Reading a nanobody interface, one edit at a time

A binder for this site has to satisfy two kinds of chemistry at once. One part is greasy, with aromatic and aliphatic side chains that prefer nonpolar company. The other is a stretch of exposed backbone whose polar groups look for hydrogen-bond partners, with charged residues nearby. How can one small protein serve both?

The target is thiamine-phosphate pyrophosphorylase from an unclassified Nitratiruptor, an enzyme that joins the two halves of thiamine phosphate. The binder is a nanobody, a single antibody domain.

Target sequence: MHLPASKIDYIKEAKRAKLFVIVSTHNEEEMKRAQRAGADMITYSPIFPTPNKGVPKGVKSLRKIVCKSKIPVIALGGIVTKRHIHKIKAARAAGFASIRYFVSPL
Starting binder sequence: QVQLVESGGGLVQTGGSLRLSCAASGRTSGINAIGWFRQAPGKEREFVSSINLREGFTFYANSVKGRFTISRDNAKNTVYLQMNSLKAEDTAVYYCAALRGPIQWSNNPRLYAYWGQGTQVTVSS

Structure prediction before any mutation:
Amino acid sequence: MHLPASKIDYIKEAKRAKLFVIVSTHNEEEMKRAQRAGADMITYSPIFPTPNKGVPKGVKSLRKIVCKSKIPVIALGGIVTKRHIHKIKAARAAGFASIRYFVSPL
Amino acid sequence: QVQLVESGGGLVQTGGSLRLSCAASGRTSGINAIGWFRQAPGKEREFVSSINLREGFTFYANSVKGRFTISRDNAKNTVYLQMNSLKAEDTAVYYCAALRGPIQWSNNPRLYAYWGQGTQVTVSS
Repeated sequence: MHLPASKIDYIKEAKRAKLFVIVSTHNEEEMKRAQRAGADMITYSPIFPTPNKGVPKGVKSLRKIVCKSKIPVIALGGIVTKRHIHKIKAARAAGFASIRYFVSPL
Repeated sequence: QVQLVESGGGLVQTGGSLRLSCAASGRTSGINAIGWFRQAPGKEREFVSSINLREGFTFYANSVKGRFTISRDNAKNTVYLQMNSLKAEDTAVYYCAALRGPIQWSNNPRLYAYWGQGTQVTVSS
């Protein structure tokens, strides 16, 4: 189950129903709230430039979130190249998602 | 709904090679990737390698990079893990696993929906 951080009360309800809960987060405060409410994982977005999504967080911010989080962090937003994937792994993200431009550069 | 069956495990000397197979059957639509995890006694299950079924993109743990190669049969329901230059620390039960949904890669076993029963690999010196 994937929830926005603004729906923290739903996290507790979902965990009572024994669901696996992933929460979308965009800053450290949201990460801490989701973790405290019992989320199993979080997403952190956007990492790289993403059309119509505002200022990207960057890899330094991702690394900081991963370091502080006690639950796994999935990187999301603008991950479209092998170089992006390398940076995500170097930041110790537990995974990534990308549905638009997953390409294998020659 | 998806069955994964590993084969190819066994006993091998340090420096030797083994090839693991993962045969997938059942309703494989929605599977993004098939990968390998391993678990040594007293340790957590750890990511080894995975391959995306649509794009063919491959991923490796740092500990196996350059020694292990993941590939997919042209018949497309079997994934192989070629393991070369085997070391004692490669001794483990190797599990095949399937990743569903929008996630393209993860080293977290909790994101994998289907698992095989495992095959033992023992590297002796």

Residues are numbered sequentially along each chain, not by an antibody scheme. The structures and outcomes here are all computed; no experiment has tested any of them.

In the starting model, two binder loops do most of the work. In CDR2, Phe57 packs against target Lys82 and Ile85, and Phe59 against target Phe96. In CDR3, Gln104, Trp105 and Asn107 form backbone-to-backbone hydrogen bonds with target Phe96 and Ala94. Further along CDR3, Asn108, Arg110 and Leu111 meet target Phe20, Asp40 and Met41. Each round edits the working design, which changes only when a variant is predicted to be better.

Problem (round 1): Ile103Thr and Trp105Met go into CDR3 together. Is the variant predicted to bind the target more strongly?

Solution: No, it is predicted to bind far more weakly, and the working design stays. Ile103 had packed on target Ile74, and Trp105 on Lys89, Gly95 and Phe96. The model no longer places either new residue reliably. Losing the broad aromatic ring may matter, but the pair can't be separated.

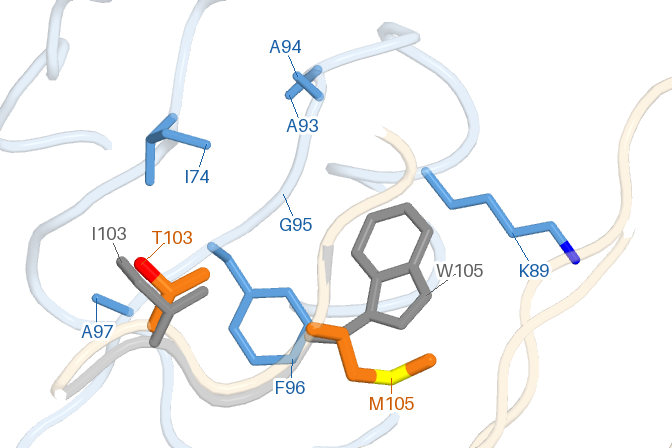
Ile103Thr and Trp105Met, with the old side chains gray, the new ones orange and target residues, including Ile74, Lys89 and Phe96, blue. Here and below, any dashes link polar atoms that lie close in one sampled model; some don't hold up in repeat predictions, and the text doesn't count them.

Problem (round 2): Glu55Lys in CDR2 joins Gln104Asn in CDR3. True or false: the variant is predicted to bind less tightly than the working design does.

Solution: False; predicted binding is roughly equal, so the edits are not carried forward. Glu55 had no steady partner, while Lys55 packs on target Phe102. Asn104 keeps the hydrogen bonds to Phe96 and Ser98. Asparagine is shorter than glutamine but equally polar, which may be why little changes.

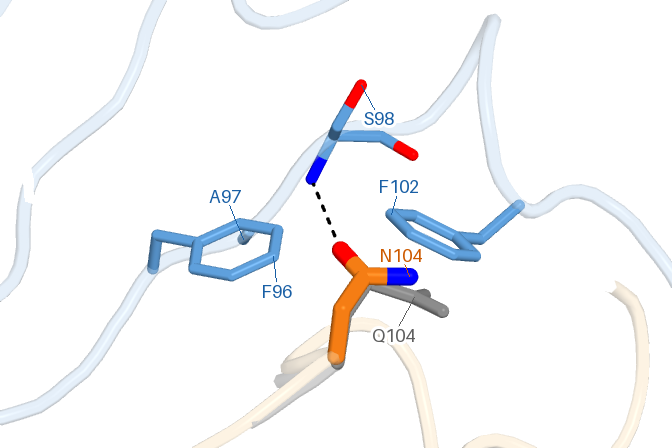
Gln104Asn beside target residues Phe96, Ala97, Ser98 and Phe102.

Problem (round 3): Gln104Pro and Asn107Ser are made together in CDR3. Say whether they raise predicted binding.

Solution: They don't; they are predicted to lower it greatly, and the working design stands. Both original residues hydrogen-bond through their backbones, Gln104 to target Phe96 and Asn107 to Ala94. With the edits, the model finds no dependable placement for this region. Proline lacks the backbone N-H that other residues have, a plausible problem here, though Ser107 may share the blame.

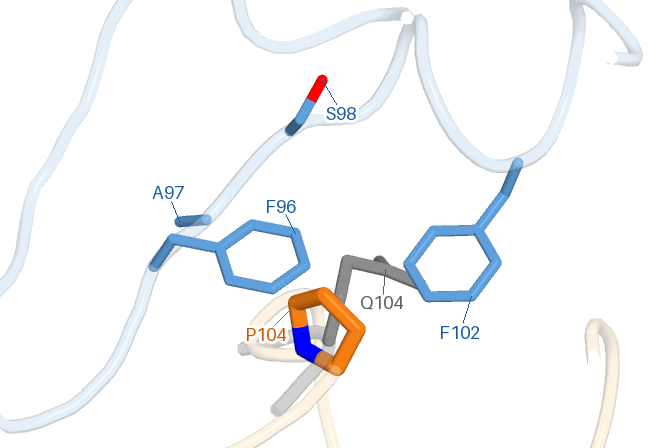
Gln104Pro beside target residues Phe96, Ala97, Ser98 and Phe102.

Problem (round 4): Phe57Leu in CDR2 is paired with Leu111Gln in CDR3. For binding to the target, is the variant predicted to be an upgrade or a downgrade?

Solution: A downgrade, and a large one by prediction; neither edit is kept. Phe57 had packed on target Lys82 and Ile85, and Leu111 on Phe20 and Met41. The new contacts can't be read with confidence. Glutamine is a polar side chain in a greasy spot, which probably doesn't help, but the share of each edit is unknown.

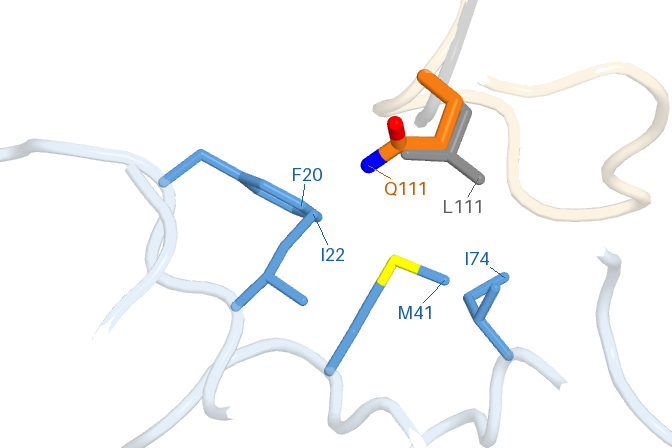
Leu111Gln beside target residues Phe20, Ile22, Met41 and Ile74.

Problem (round 5): Suppose someone swapped in Pro102Arg, near the start of CDR3. Would that be a predicted upgrade for binding?

Solution: No, more of a wash, so the working design is unchanged. Pro102 makes only slight contact with target Ala97 and Ser98, whereas Arg102 packs on Ile99 and Val103. The longer side chain reaches new neighbors, but they are nonpolar and offer its charge no obvious partner, which may explain the flat result.

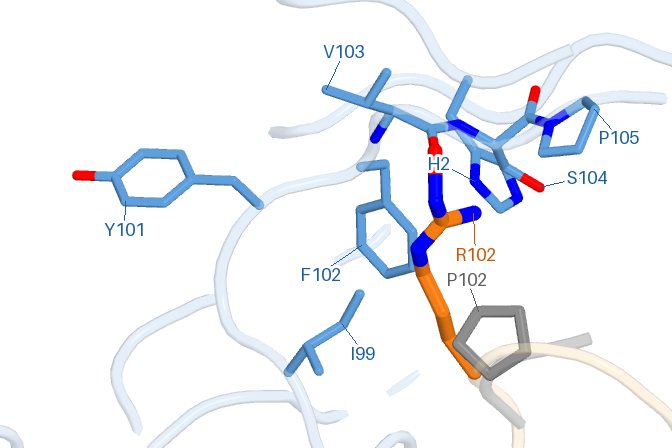
Pro102Arg beside target residues that include Ile99, Tyr101, Phe102 and Val103.

Problem (round 6): Glu55Gly removes a whole side chain from CDR2. Rate it as a modification to the binder's predicted binding.

Solution: Neutral, most likely, and it is not adopted. Glu55 had no steady target contact to lose, and Gly55 only grazes target Tyr101. Nearby, binder Asn52 now packs on Tyr101 and the backbone of Arg54 hydrogen-bonds to it. Those gains don't show up as stronger predicted binding.

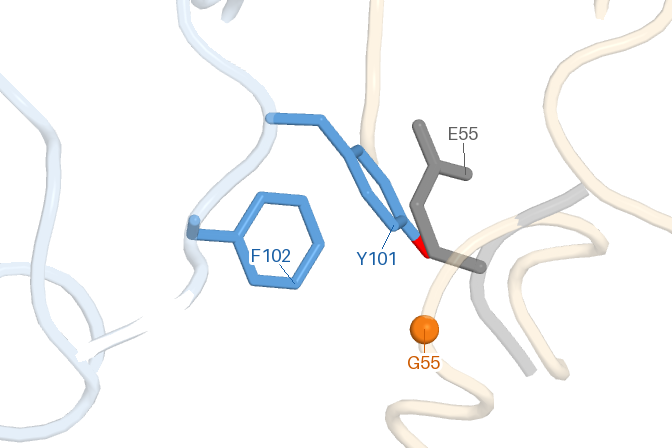
Glu55Gly beside target residues Tyr101 and Phe102.

Problem (round 7): Gln104Asn returns, this time with Asn107Thr, also in CDR3. Is the variant predicted to bind the target more strongly?

Solution: No, it is predicted to bind more weakly, and the working design remains. Asn104 keeps its hydrogen bonds but packs only on target Phe96, no longer on Ala97 and Ser98. Thr107 keeps its backbone bond to Ala94. Since Gln104Asn was roughly neutral alongside Glu55Lys, Thr107 may be the costlier change, but no variant isolates it.

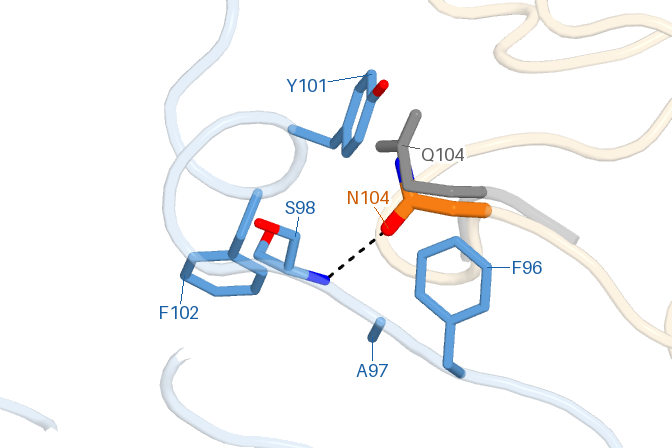
Gln104Asn beside target residues Phe96, Ala97, Ser98, Tyr101 and Phe102.

Problem (round 8): Ile103Arg and Trp105Glu place two charged side chains in CDR3. True or false: the variant is predicted to bind less tightly than the working design does.

Solution: True; it is predicted to bind far less tightly, and the edits are dropped. Ile103's packing on target Ile74 and Trp105's on Lys89, Gly95 and Phe96 give way to an unreliable placement. Charge suits nonpolar neighbors such as Ile74 and Phe96 poorly, a likely cause, though the two edits remain tangled.

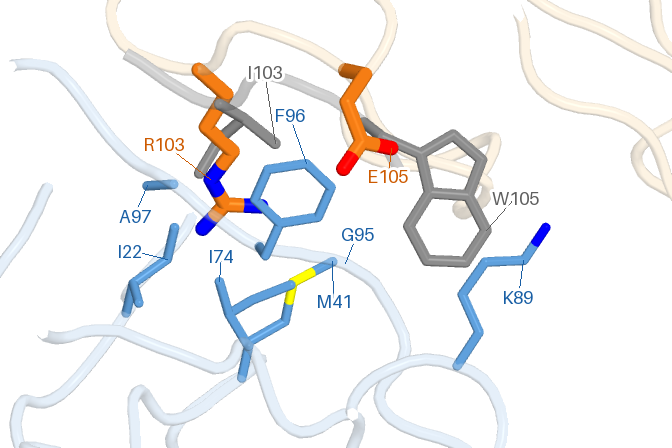
Ile103Arg and Trp105Glu laid onto the earlier design's pose, near target residues including Ile74, Lys89 and Phe96.

Problem (round 9): Phe59Leu in CDR2 is combined with Pro102Asn in CDR3. Say whether the pair raises predicted binding.

Solution: It does, and this variant becomes the working design. Leu59 packs on target Ile85 instead of Phe96, while Phe57 now reaches Phe96. Asn102 gains a backbone-to-backbone hydrogen bond with Ser98. Glu55 also packs on Tyr101, and Leu111 on Ile74. The added hydrogen bond is a reasonable contributor, but the credit belongs to the pair.

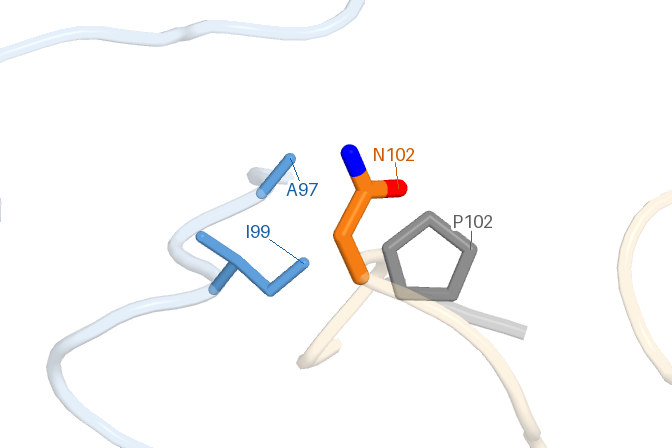
Pro102Asn beside target residues Ala97 and Ile99.

Problem (round 10): Asn52Val and Phe57Ile both fall in CDR2. For binding to the target, is the variant predicted to be an upgrade or a downgrade?

Solution: A downgrade, by prediction, so the working design holds. Residue 52 has no steady target contact before or after. Phe57 had packed on target Lys82, Ile85, Phe96 and Phe102; Ile57 keeps only Ile85. Isoleucine is smaller and has no aromatic ring, which probably accounts for some of the loss.

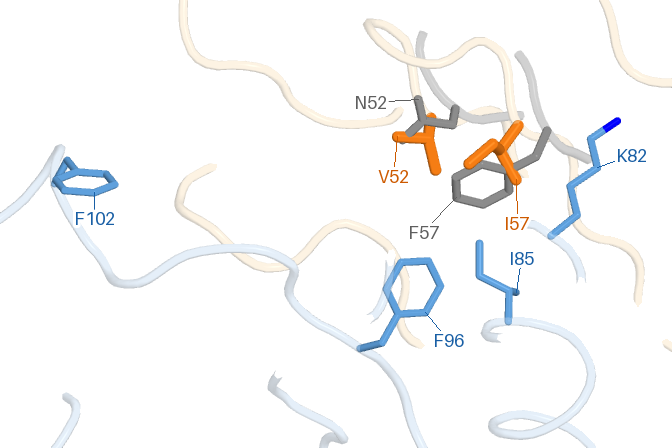
Phe57Ile and Asn52Val beside target residues Lys82, Ile85, Phe96 and Phe102.

Problem (round 11): Suppose someone swapped in Gln104Leu, alone, in CDR3. Would that be a predicted upgrade for binding?

Solution: No, a downgrade, and Gln104 stays. Leu104 keeps the backbone bond to target Phe96 and packs on Phe96, Ala97 and Ser98. What disappears is the side chain's hydrogen bond to the backbone of Ser98. Leucine is similar in size but can't make that bond, a likely reason for the drop.

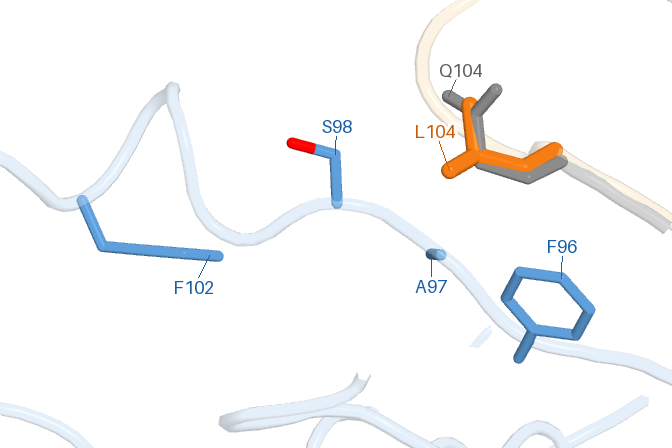
Gln104Leu beside target residues Phe96, Ala97, Ser98 and Phe102.

Problem (round 12): Ile103Leu rearranges a greasy CDR3 side chain without changing its atom count. Rate it as a modification to the binder's predicted binding.

Solution: Harmful, most likely, and by a wide margin; Ile103 stays. Both versions only lightly touch target Ile74, Phe96 and Ala97. Elsewhere, Arg110 loses its packing on Phe20, and Leu111 its packing on Ile74. The contacts don't fully explain so large a drop, though the side chain's shape may matter.

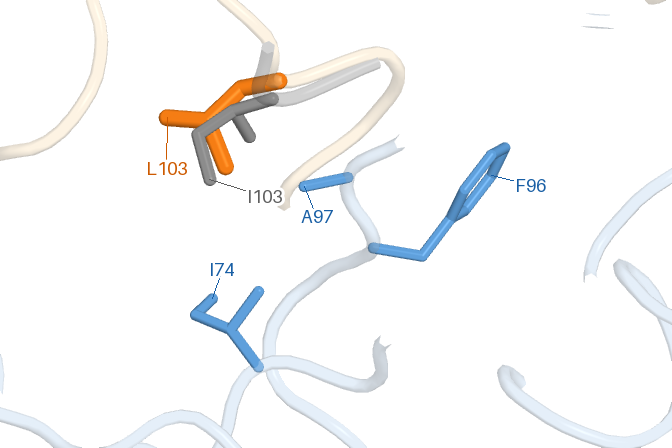
Ile103Leu beside target residues Ile74, Phe96 and Ala97.

Problem (round 13): Trp105Gln and Leu111Tyr change two CDR3 positions at once. Is the variant predicted to bind the target more strongly?

Solution: No, it is predicted to bind far more weakly, and the working design is kept. Trp105 had packed on target Lys89, Ala94, Gly95 and Phe96, and Leu111 on Phe20, Met41 and Ile74. Neither replacement settles into a trustworthy position. Glutamine lacks tryptophan's large aromatic surface, a possible factor, but Tyr111 could be equally to blame.

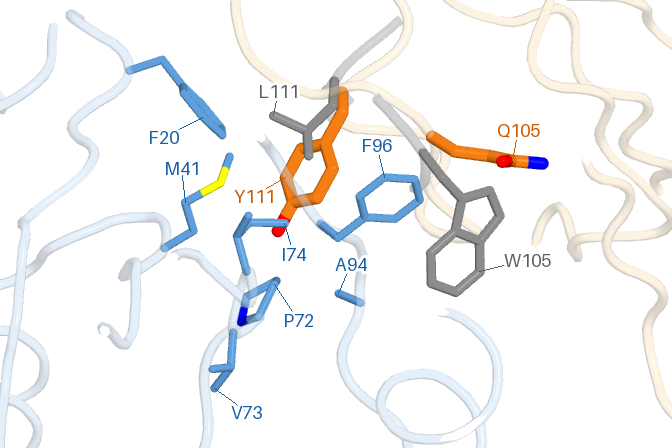
Trp105Gln and Leu111Tyr beside target residues including Phe20, Met41, Ile74 and Phe96.

Problem (round 14): Asn108Asp, alone in CDR3, adds a negative charge with almost no change in size. True or false: the variant is predicted to bind less tightly than the working design does.

Solution: False; it is predicted to bind more tightly, and it becomes the working design. Asp108 still packs on target Met41. Oddly, other contacts vanish: Gln104's side-chain bond to Ser98, Arg110's salt bridge with Asp40, and Leu111's packing on Ile74. The listed contacts don't explain the gain.

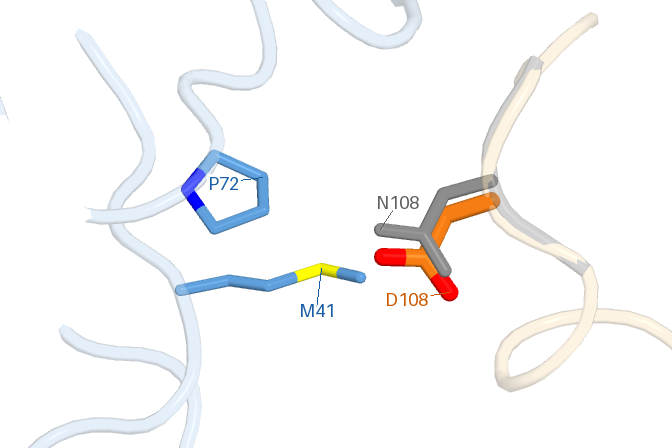
Asn108Asp beside target residues Met41 and Pro72.

Problem (round 15): Arg110Ser and Leu111Val shorten two neighboring CDR3 side chains. Say whether they raise predicted binding.

Solution: They don't; they are predicted to lower it greatly, and both are rejected. Arg110 had packed on target Phe20, and Leu111 on Phe20 and Met41. The model can't place the shortened pair with confidence. Smaller side chains probably cover less of this greasy patch, but the edits can't be judged separately.

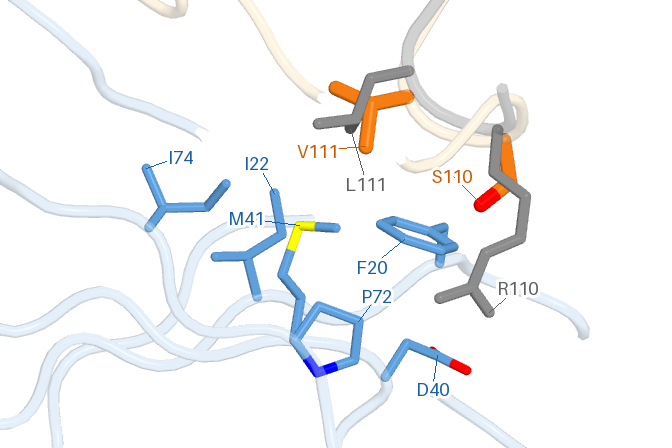
Arg110Ser and Leu111Val beside target residues including Phe20, Asp40, Met41 and Ile74.

Problem (round 16): Asp108Val trades a charged CDR3 side chain for a nonpolar one. For binding to the target, is the variant predicted to be an upgrade or a downgrade?

Solution: Neither; a sideways move by prediction, so Asp108 stays. Val108 keeps the packing on target Met41 and adds Pro72. Because a nonpolar residue does about as well, the negative charge is probably not essential here.

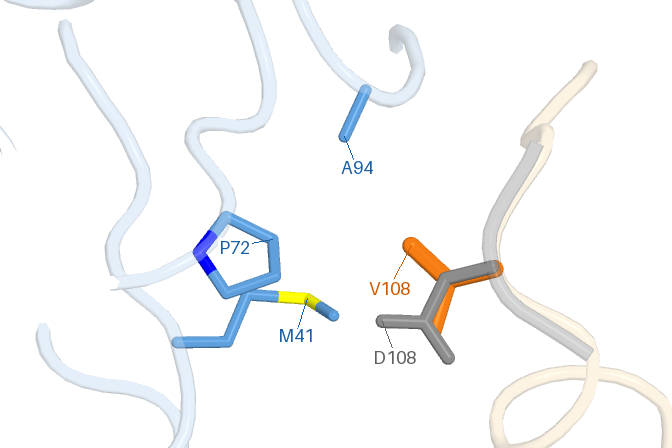
Asp108Val beside target residues Met41, Pro72 and Ala94.

Problem (round 17): Suppose someone swapped in Gln104Pro, this time alone. Would that be a predicted upgrade for binding?

Solution: No, a downgrade, and a large one, so Gln104 stays. Gln104 had formed a backbone-to-backbone hydrogen bond with target Phe96 and packed on Phe96 and Phe102; Pro104 has no dependable placement. The missing backbone N-H is again a likely reason, and this time no second edit clouds the picture.

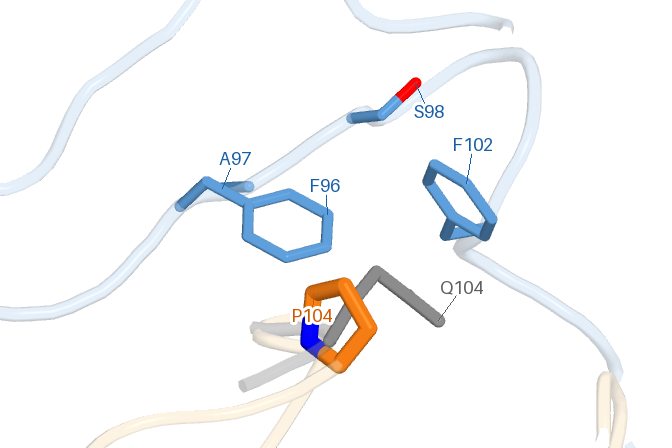
Gln104Pro beside target residues Phe96, Ala97, Ser98 and Phe102.

The best design overall is the one from round 14, carrying Phe59Leu, Pro102Asn and Asn108Asp. It is predicted to bind far better than the start, with moderate confidence in its modelled interface.

Final binder sequence: QVQLVESGGGLVQTGGSLRLSCAASGRTSGINAIGWFRQAPGKEREFVSSINLREGFTLYANSVKGRFTISRDNAKNTVYLQMNSLKAEDTAVYYCAALRGNIQWSNDPRLYAYWGQGTQVTVSS

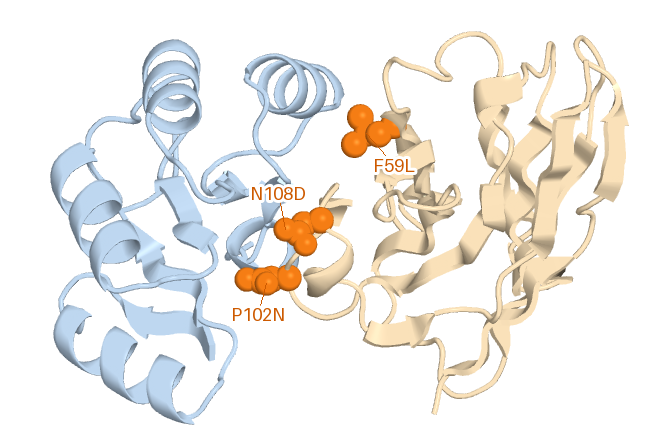
The whole final complex, with the target pale blue, the binder pale orange and the side chains that differ from the start shown as orange spheres.

What does this target want from a binder? The predictions favor a CDR3 that runs its backbone along target residues 94 to 98. Position 104 favors a polar side chain: glutamine serves, asparagine is tolerated in one pairing, leucine costs binding, and proline is the clearest thing to avoid. Position 103 favors isoleucine, since even leucine does badly.

Tryptophan at 105 looks important, as methionine, glutamate and glutamine all accompany large losses, though always beside another edit. The same caution applies to leucine at 111, where glutamine, tyrosine and valine fare badly, and to Arg110, tested only once. Together these two cover target Phe20 and, through Leu111, Met41.

In CDR2, a large aromatic at 57 seems to suit the greasy patch around Ile85 and Phe96, again judged only from paired edits. Leucine at 59 and asparagine at 102 are favored as a pair. At 108, aspartate is favored over asparagine, and valine matches it. Position 55 looks permissive: lysine, in a pair, and glycine, alone, both leave predicted binding about level.